Side-chain swaps in a nanobody designed against a MerR-family regulator

Target, a MerR-family transcriptional regulator from Liquorilactobacillus satsumensis: MYTIQKVAEIVQLSPHTVRFYAKKGLFPRITRDQHNVRLFSNKDLEYVEIVKALRTTGMSLRDIKKYIDLCEQGEATVEQRYQIMKAEVDKSAAKLAESHRQHELLAEKLKYYQQARLKGEKQIMWAPQHRWTVFNED

Starting nanobody: EVQLVESGGGVVQPGGSLRLSCVASRISISFLTNAWYRQTPGNQRDWLATIHSSGSTVYADSVKGRFTVSRDNAKNTVYLQMNSLRPEDTALYYCRDILSGYWGQGTLVTVSS

The target site is mostly helical, mixing nonpolar residues such as Ile10, Leu45 and Ile50 with the acidic Glu46 and Glu49. Numbering is sequential along each chain, rather than by an antibody scheme. All structures and binding effects here are computed, not measured. Each variant is built on the running best and compared with it.

Variant 1. In CDR3, binder Leu99 rests against target Glu49, Ile50 and Ala53. Is binding weaker or stronger with p.Leu99Trp? Result: Stronger, by prediction. Trp99 lies against target Ala53 and Leu54, so the larger ring probably helps by reaching further along the helix to more nonpolar surface. This becomes the running best.

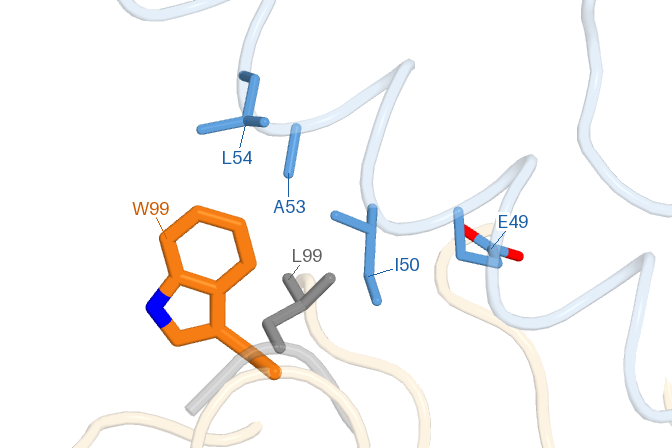
The p.Leu99Trp swap beside target Glu49, Ile50, Ala53 and Leu54, with the old side chain gray, the new one orange and target residues blue. These views use one predicted model apiece and draw its polar contacts as dashes; the text goes by what most predictions agree on, which may be fewer bonds.

Variant 2. In CDR2, binder His52 contacts target Ile10, Leu45 and Glu49, hydrogen-bonding to the last, while Val58 grazes target Tyr2, Ile10 and Asn42. Is p.His52Phe/p.Val58Ile worth making? Result: Probably, yes; a gain in binding is predicted. Phe52 adds target Val11, and Ile58 settles against target Tyr2 and Asn42. Fuller packing seems to outweigh losing the histidine's hydrogen bond and another from binder Ser53 to target Lys52. Neither swap can be credited alone, and both are carried forward.

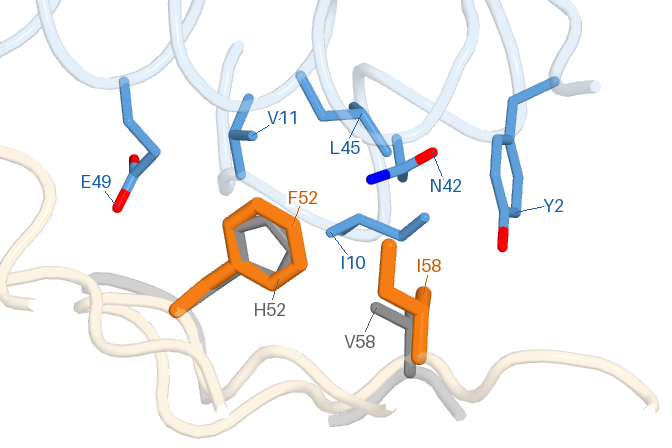
The p.His52Phe/p.Val58Ile swaps with target Tyr2, Ile10, Val11, Asn42, Leu45 and Glu49.

Variant 3. Binder Phe52 sits against target Ile10, Val11, Leu45 and Glu49, and neighbouring Ser53 hydrogen-bonds to that glutamate through backbone and side chain. Does p.Phe52Leu/p.Ser53Val favour or disfavour binding? Result: It strongly disfavours predicted binding, and no reliable bound arrangement emerges. Removing either the ring or the hydroxyl could be responsible.

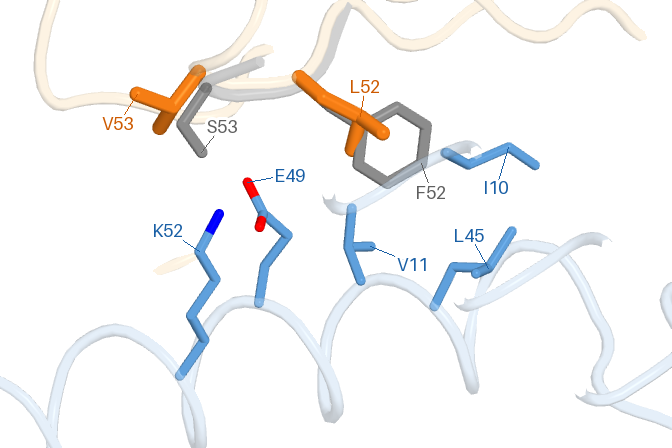
The p.Phe52Leu/p.Ser53Val swaps laid onto the earlier pose, with target Ile10, Val11, Leu45, Glu49 and Lys52.

Variant 4. How does p.Phe52Leu alone, replacing the ring beside target Ile10, Val11 and Leu45, alter the interaction? Result: The modelled interaction is greatly diminished, and the binder's placement is uncertain. This swap suffices without any change at Ser53. Leucine is nonpolar too, so the ring's size and flatness probably matter.

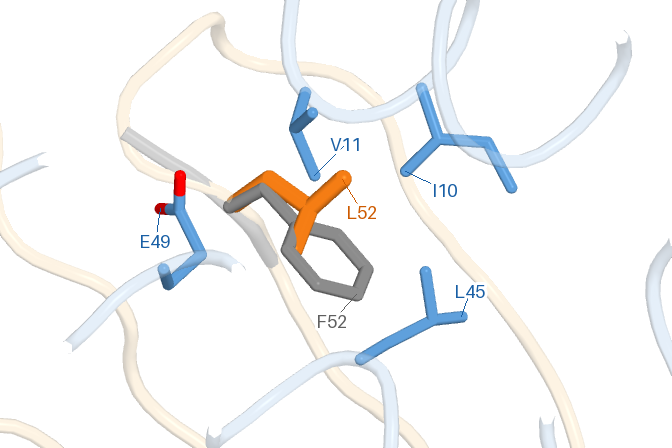
The p.Phe52Leu swap laid onto the earlier pose, with target Ile10, Val11, Leu45 and Glu49.

Variant 5. Binder Phe52 covers the patch around target Ile10, and Ile58 meets target Tyr2 and Asn42. Should p.Phe52Leu/p.Ile58Ala be considered a downgrade from the running best? Result: Yes, a large predicted downgrade, with no dependable pose. Leu52 already does this by itself, so little is learned about Ala58.

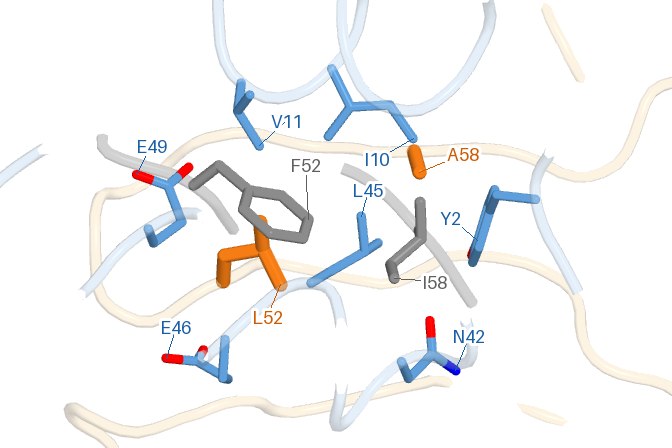
The p.Phe52Leu/p.Ile58Ala swaps with target Tyr2, Ile10, Val11, Asn42, Leu45 and Glu49.

Variant 6. Binder Phe52 touches target Glu49 as well as Ile10, Val11 and Leu45. What is the effect of p.Phe52Arg? Result: Negative. Predicted binding falls steeply, and no convincing complex forms. Arginine could in principle pair with the glutamate, but a flexible, charged chain probably suits the nonpolar neighbours poorly.

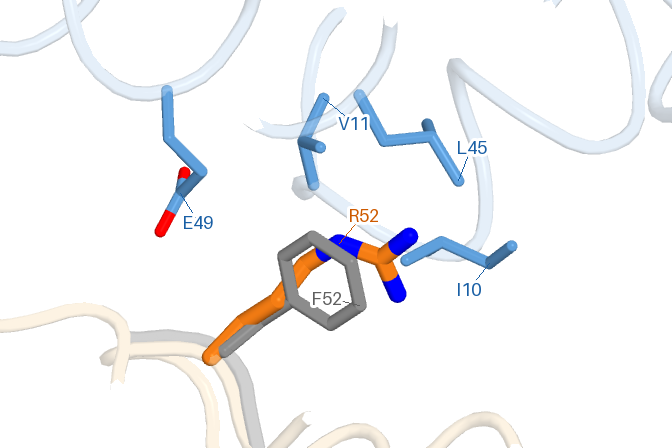
The p.Phe52Arg swap laid onto the earlier pose, with target Ile10, Val11, Leu45 and Glu49.

Variant 7. Binder Ser53 hydrogen-bonds to target Glu49, and Ile58 leans on target Tyr2 and Asn42. Is binding weaker or stronger with p.Ser53Gly/p.Ile58Val? Result: Much weaker, in the prediction. Gly53 only brushes the glutamate, Val58 keeps just Tyr2, and binder Arg96 comes near the like-charged target Lys43. Lost hydrogen bonding and thinner packing may both contribute.

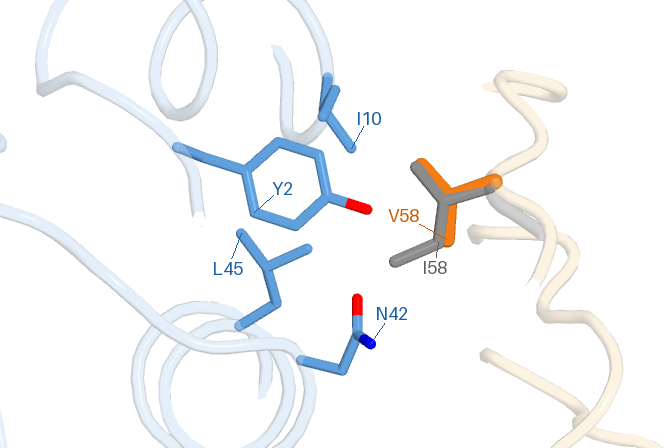
The p.Ile58Val swap with target Tyr2, Ile10, Asn42 and Leu45.

Variant 8. In CDR3, binder Ile98 lies against target Glu46. Is p.Ile98Tyr worth making? Result: Probably not; binding is predicted to fall sharply. Tyr98 still touches the glutamate, but binder Tyr37, in the framework, loses its hydrogen bond to it, and binder Ile58 leaves target Asn42. The bulkier ring may shift how the nanobody sits.

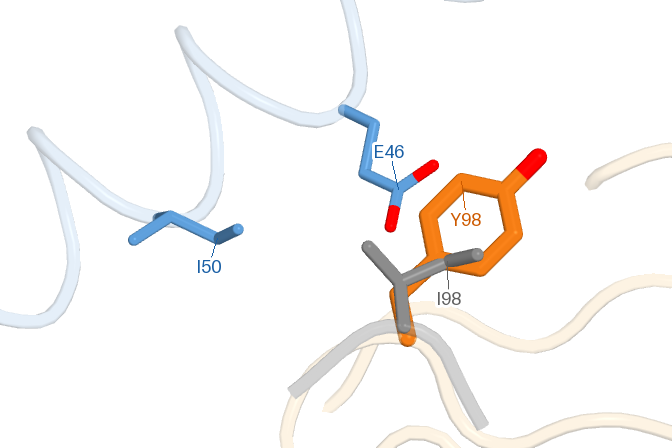
The p.Ile98Tyr swap with target Glu46 and Ile50.

Variant 9. Does p.Phe52Pro, at the binder position facing target Ile10, Val11, Leu45 and Glu49, favour or disfavour binding? Result: It heavily disfavours modelled binding, leaving no trustworthy pose. Proline is probably too short to cover the patch and may also distort CDR2.

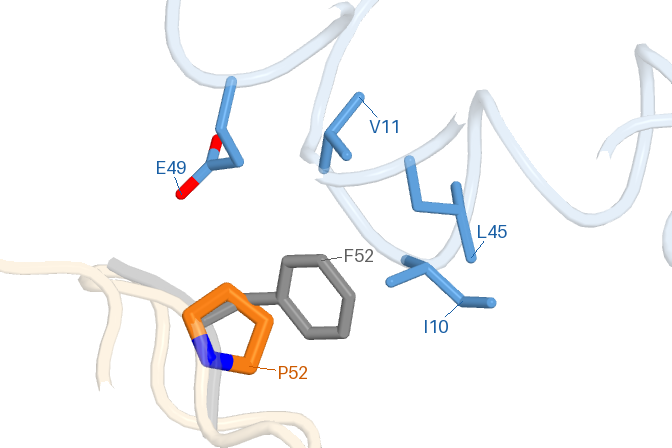
The p.Phe52Pro swap laid onto the earlier pose, with target Ile10, Val11, Leu45 and Glu49.

Variant 10. Binder Phe52 contacts the patch around target Ile10, and Ile58 contacts target Tyr2 and Asn42. How does p.Phe52Ile/p.Ile58Met alter the interaction? Result: It is predicted to be severely diminished, with the docking unresolved. Isoleucine, like leucine, may be unable to stand in for a flat ring, though its effect cannot be separated from that of Met58.

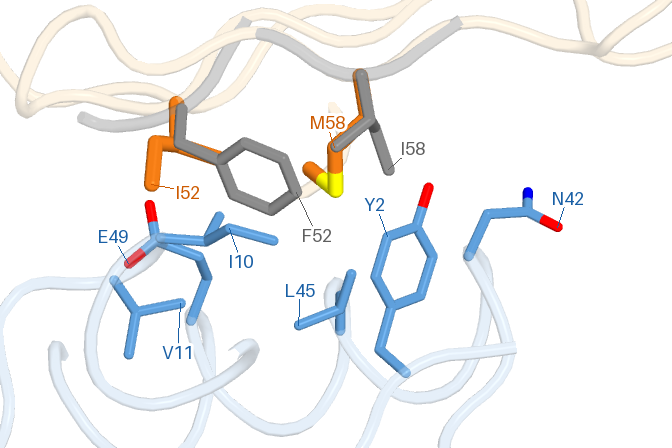
The p.Phe52Ile/p.Ile58Met swaps laid onto the earlier pose, with target Tyr2, Ile10, Val11, Asn42, Leu45 and Glu49.

Variant 11. In CDR1, binder Thr33 hydrogen-bonds to target Glu49. In CDR2, Ser56 touches target Ile10 and hydrogen-bonds to its backbone. Is p.Thr33Arg/p.Ser56Gly a downgrade? Result: No, a predicted upgrade. Arg33 lies along the glutamate and forms a salt bridge with it. Gly56 hardly touches Ile10, but binder Ser54 gains target Val11 and binder Ile58 gains target Leu45, while the bond from binder Tyr37 to target Glu46 disappears. Charge pairing and closer seating of CDR2 are both plausible causes. The pair joins the running best.

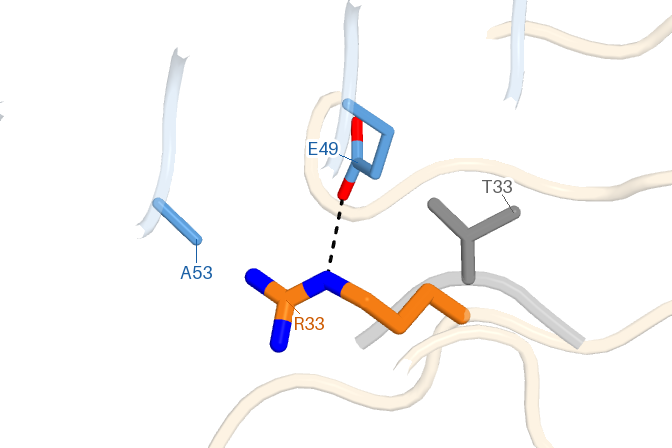
The p.Thr33Arg swap with target Glu49 and Ala53.

Variant 12. Binder Ser53 hydrogen-bonds to target Glu49, and Ile58 now spans target Tyr2, Ile10, Asn42 and Leu45. What is the effect of p.Ser53Tyr/p.Ile58Val? Result: Negative, with predicted binding clearly lower. Tyr53 keeps only the backbone bond to the glutamate, and the shorter Val58 loses Asn42. Either loss could account for the decline.

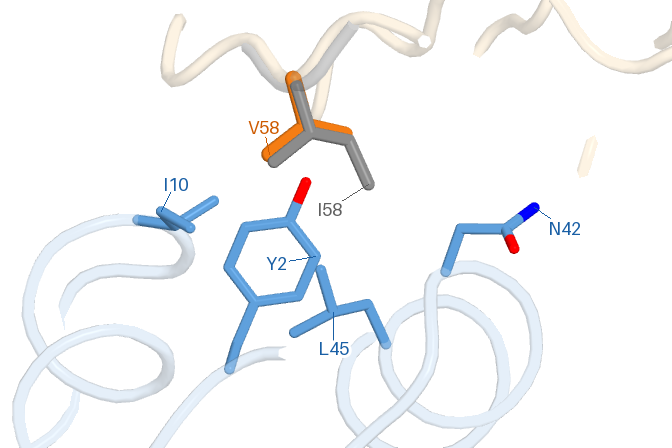
The p.Ile58Val swap with target Tyr2, Ile10, Asn42 and Leu45.

Variant 13. Binder Phe52 and Ile58 share target Ile10 and Leu45, and between them also touch target Tyr2, Val11, Asn42 and Glu49. Is binding weaker or stronger with p.Phe52His/p.Ile58Val, which restores the starting residues? Result: Far weaker, as computed. His52 regains its hydrogen bond to Glu49 but loses Val11, and Val58 retains only Ile10. Binder Arg33 moves its salt bridge from target Glu49 to Glu46, and binder Ser53 again bonds to target Lys52. As in variant 2, packing here appears to be worth more than the extra hydrogen bonds.

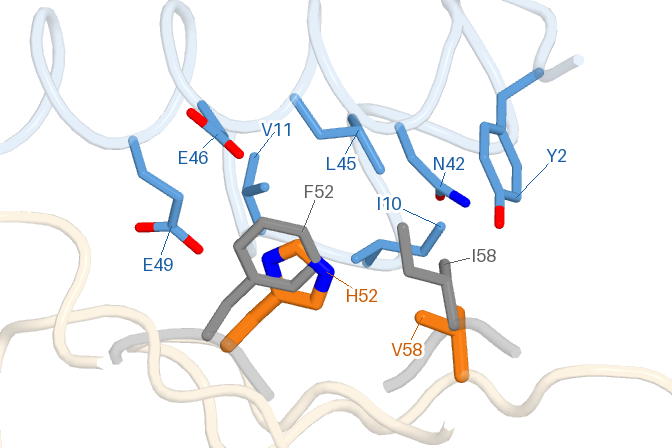
The p.Phe52His/p.Ile58Val swaps with target Tyr2, Ile10, Val11, Asn42, Leu45, Glu46 and Glu49.

Variant 14. In CDR1, binder Ser28 makes no lasting contact with the target. Is p.Ser28Thr worth making? Result: Not for binding; essentially no change is expected. Thr28 also stays clear of the target, presumably leaving its added methyl group nothing to meet.

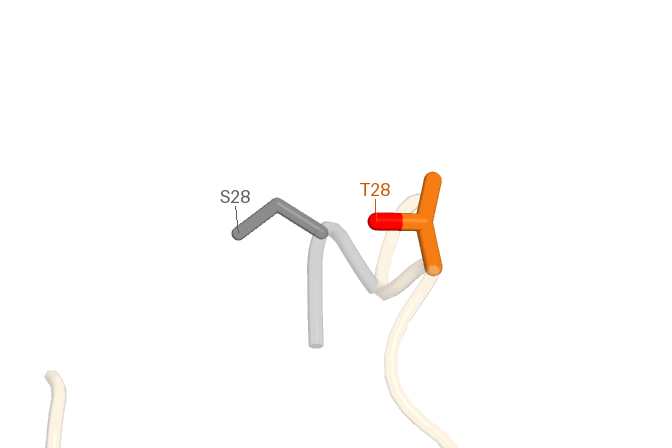
The p.Ser28Thr swap, with no target residue close enough to draw.

Variant 15. Binder Ser28 lies off the interface, and Thr57 in CDR2 skims target Ile10. Does p.Ser28Thr/p.Thr57Ile favour or disfavour binding? Result: It does neither appreciably, by prediction. The new side chains make no steady target contact, which probably explains the indifference.

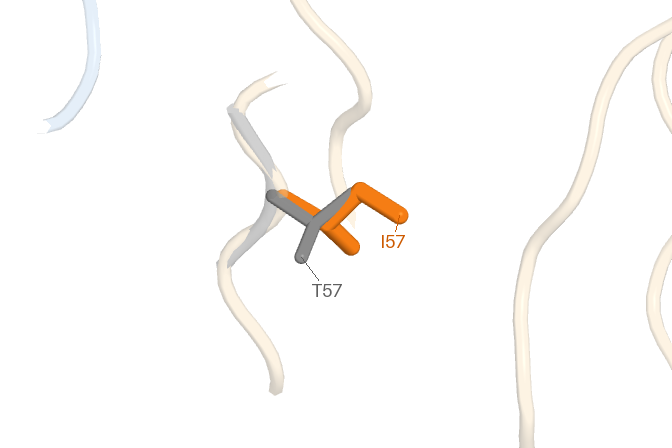
The p.Thr57Ile swap, with no target residue close enough to draw.

Variant 16. Binder Phe52 still rests on target Ile10, Val11, Leu45 and Glu49. How does p.Phe52Glu alter the interaction? Result: The computed interaction is drastically diminished, and no credible pose is found. Besides removing the ring, the swap would put a negative charge among nonpolar residues and beside the target's own glutamate.

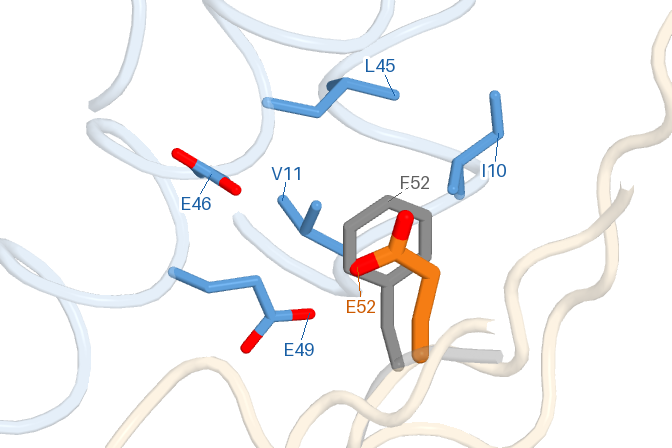
The p.Phe52Glu swap laid onto the earlier pose, with target Ile10, Val11, Leu45, Glu46 and Glu49.

Variant 17. Binder Thr57 makes only glancing contact with target Ile10. Is p.Thr57Ile alone a downgrade? Result: No, essentially a lateral move in predicted binding. Ile57 finds no consistent partner on the target, so its extra nonpolar surface seems to go unused. The running best stands.

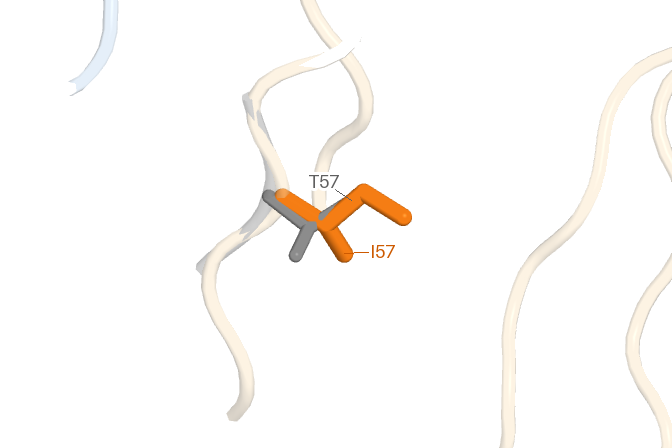
The p.Thr57Ile swap, with no target residue close enough to draw.

The overall best is variant 11, which carries p.Thr33Arg/p.His52Phe/p.Ser56Gly/p.Val58Ile/p.Leu99Trp. It is predicted to bind far better than the starting nanobody, and its interface is modelled with confidence.

Final nanobody: EVQLVESGGGVVQPGGSLRLSCVASRISISFLRNAWYRQTPGNQRDWLATIFSSGGTIYADSVKGRFTVSRDNAKNTVYLQMNSLRPEDTALYYCRDIWSGYWGQGTLVTVSS

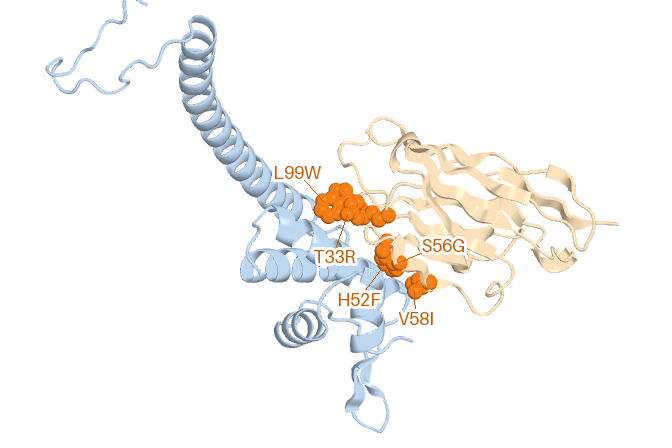
The final complex, with the target pale blue, the binder pale orange and the side chains that differ from the start as orange spheres.

The predictions favour a binder that covers the target's nonpolar patches and gives its glutamates polar or positive partners. Binder position 52 wants a flat, nonpolar ring, phenylalanine, over target Ile10, Val11 and Leu45. Tryptophan suits binder position 99, lying on target Ile50, Ala53 and Leu54 in the final model. Isoleucine at binder position 58 spans target Tyr2, Ile10, Asn42 and Leu45, although it is never changed alone.

Target Glu49 is well served by a salt bridge from binder Arg33, introduced together with Gly56, and by hydrogen bonds from the small binder Ser53. Target Glu46 pairs with binder Arg96 and touches binder Ile98. Binder Ser54 hydrogen-bonds to the backbone of target Ile10, and framework Trp47 rests on target Asn42; these two and Arg96 are never varied.

The predictions argue against aliphatic, charged or proline replacements for binder Phe52, against tyrosine at binder position 98, and against shortening Ile58 while also replacing Ser53 or Phe52. The swaps tried at binder positions 28 and 57, which have little or no contact with the target, offer no expected gain.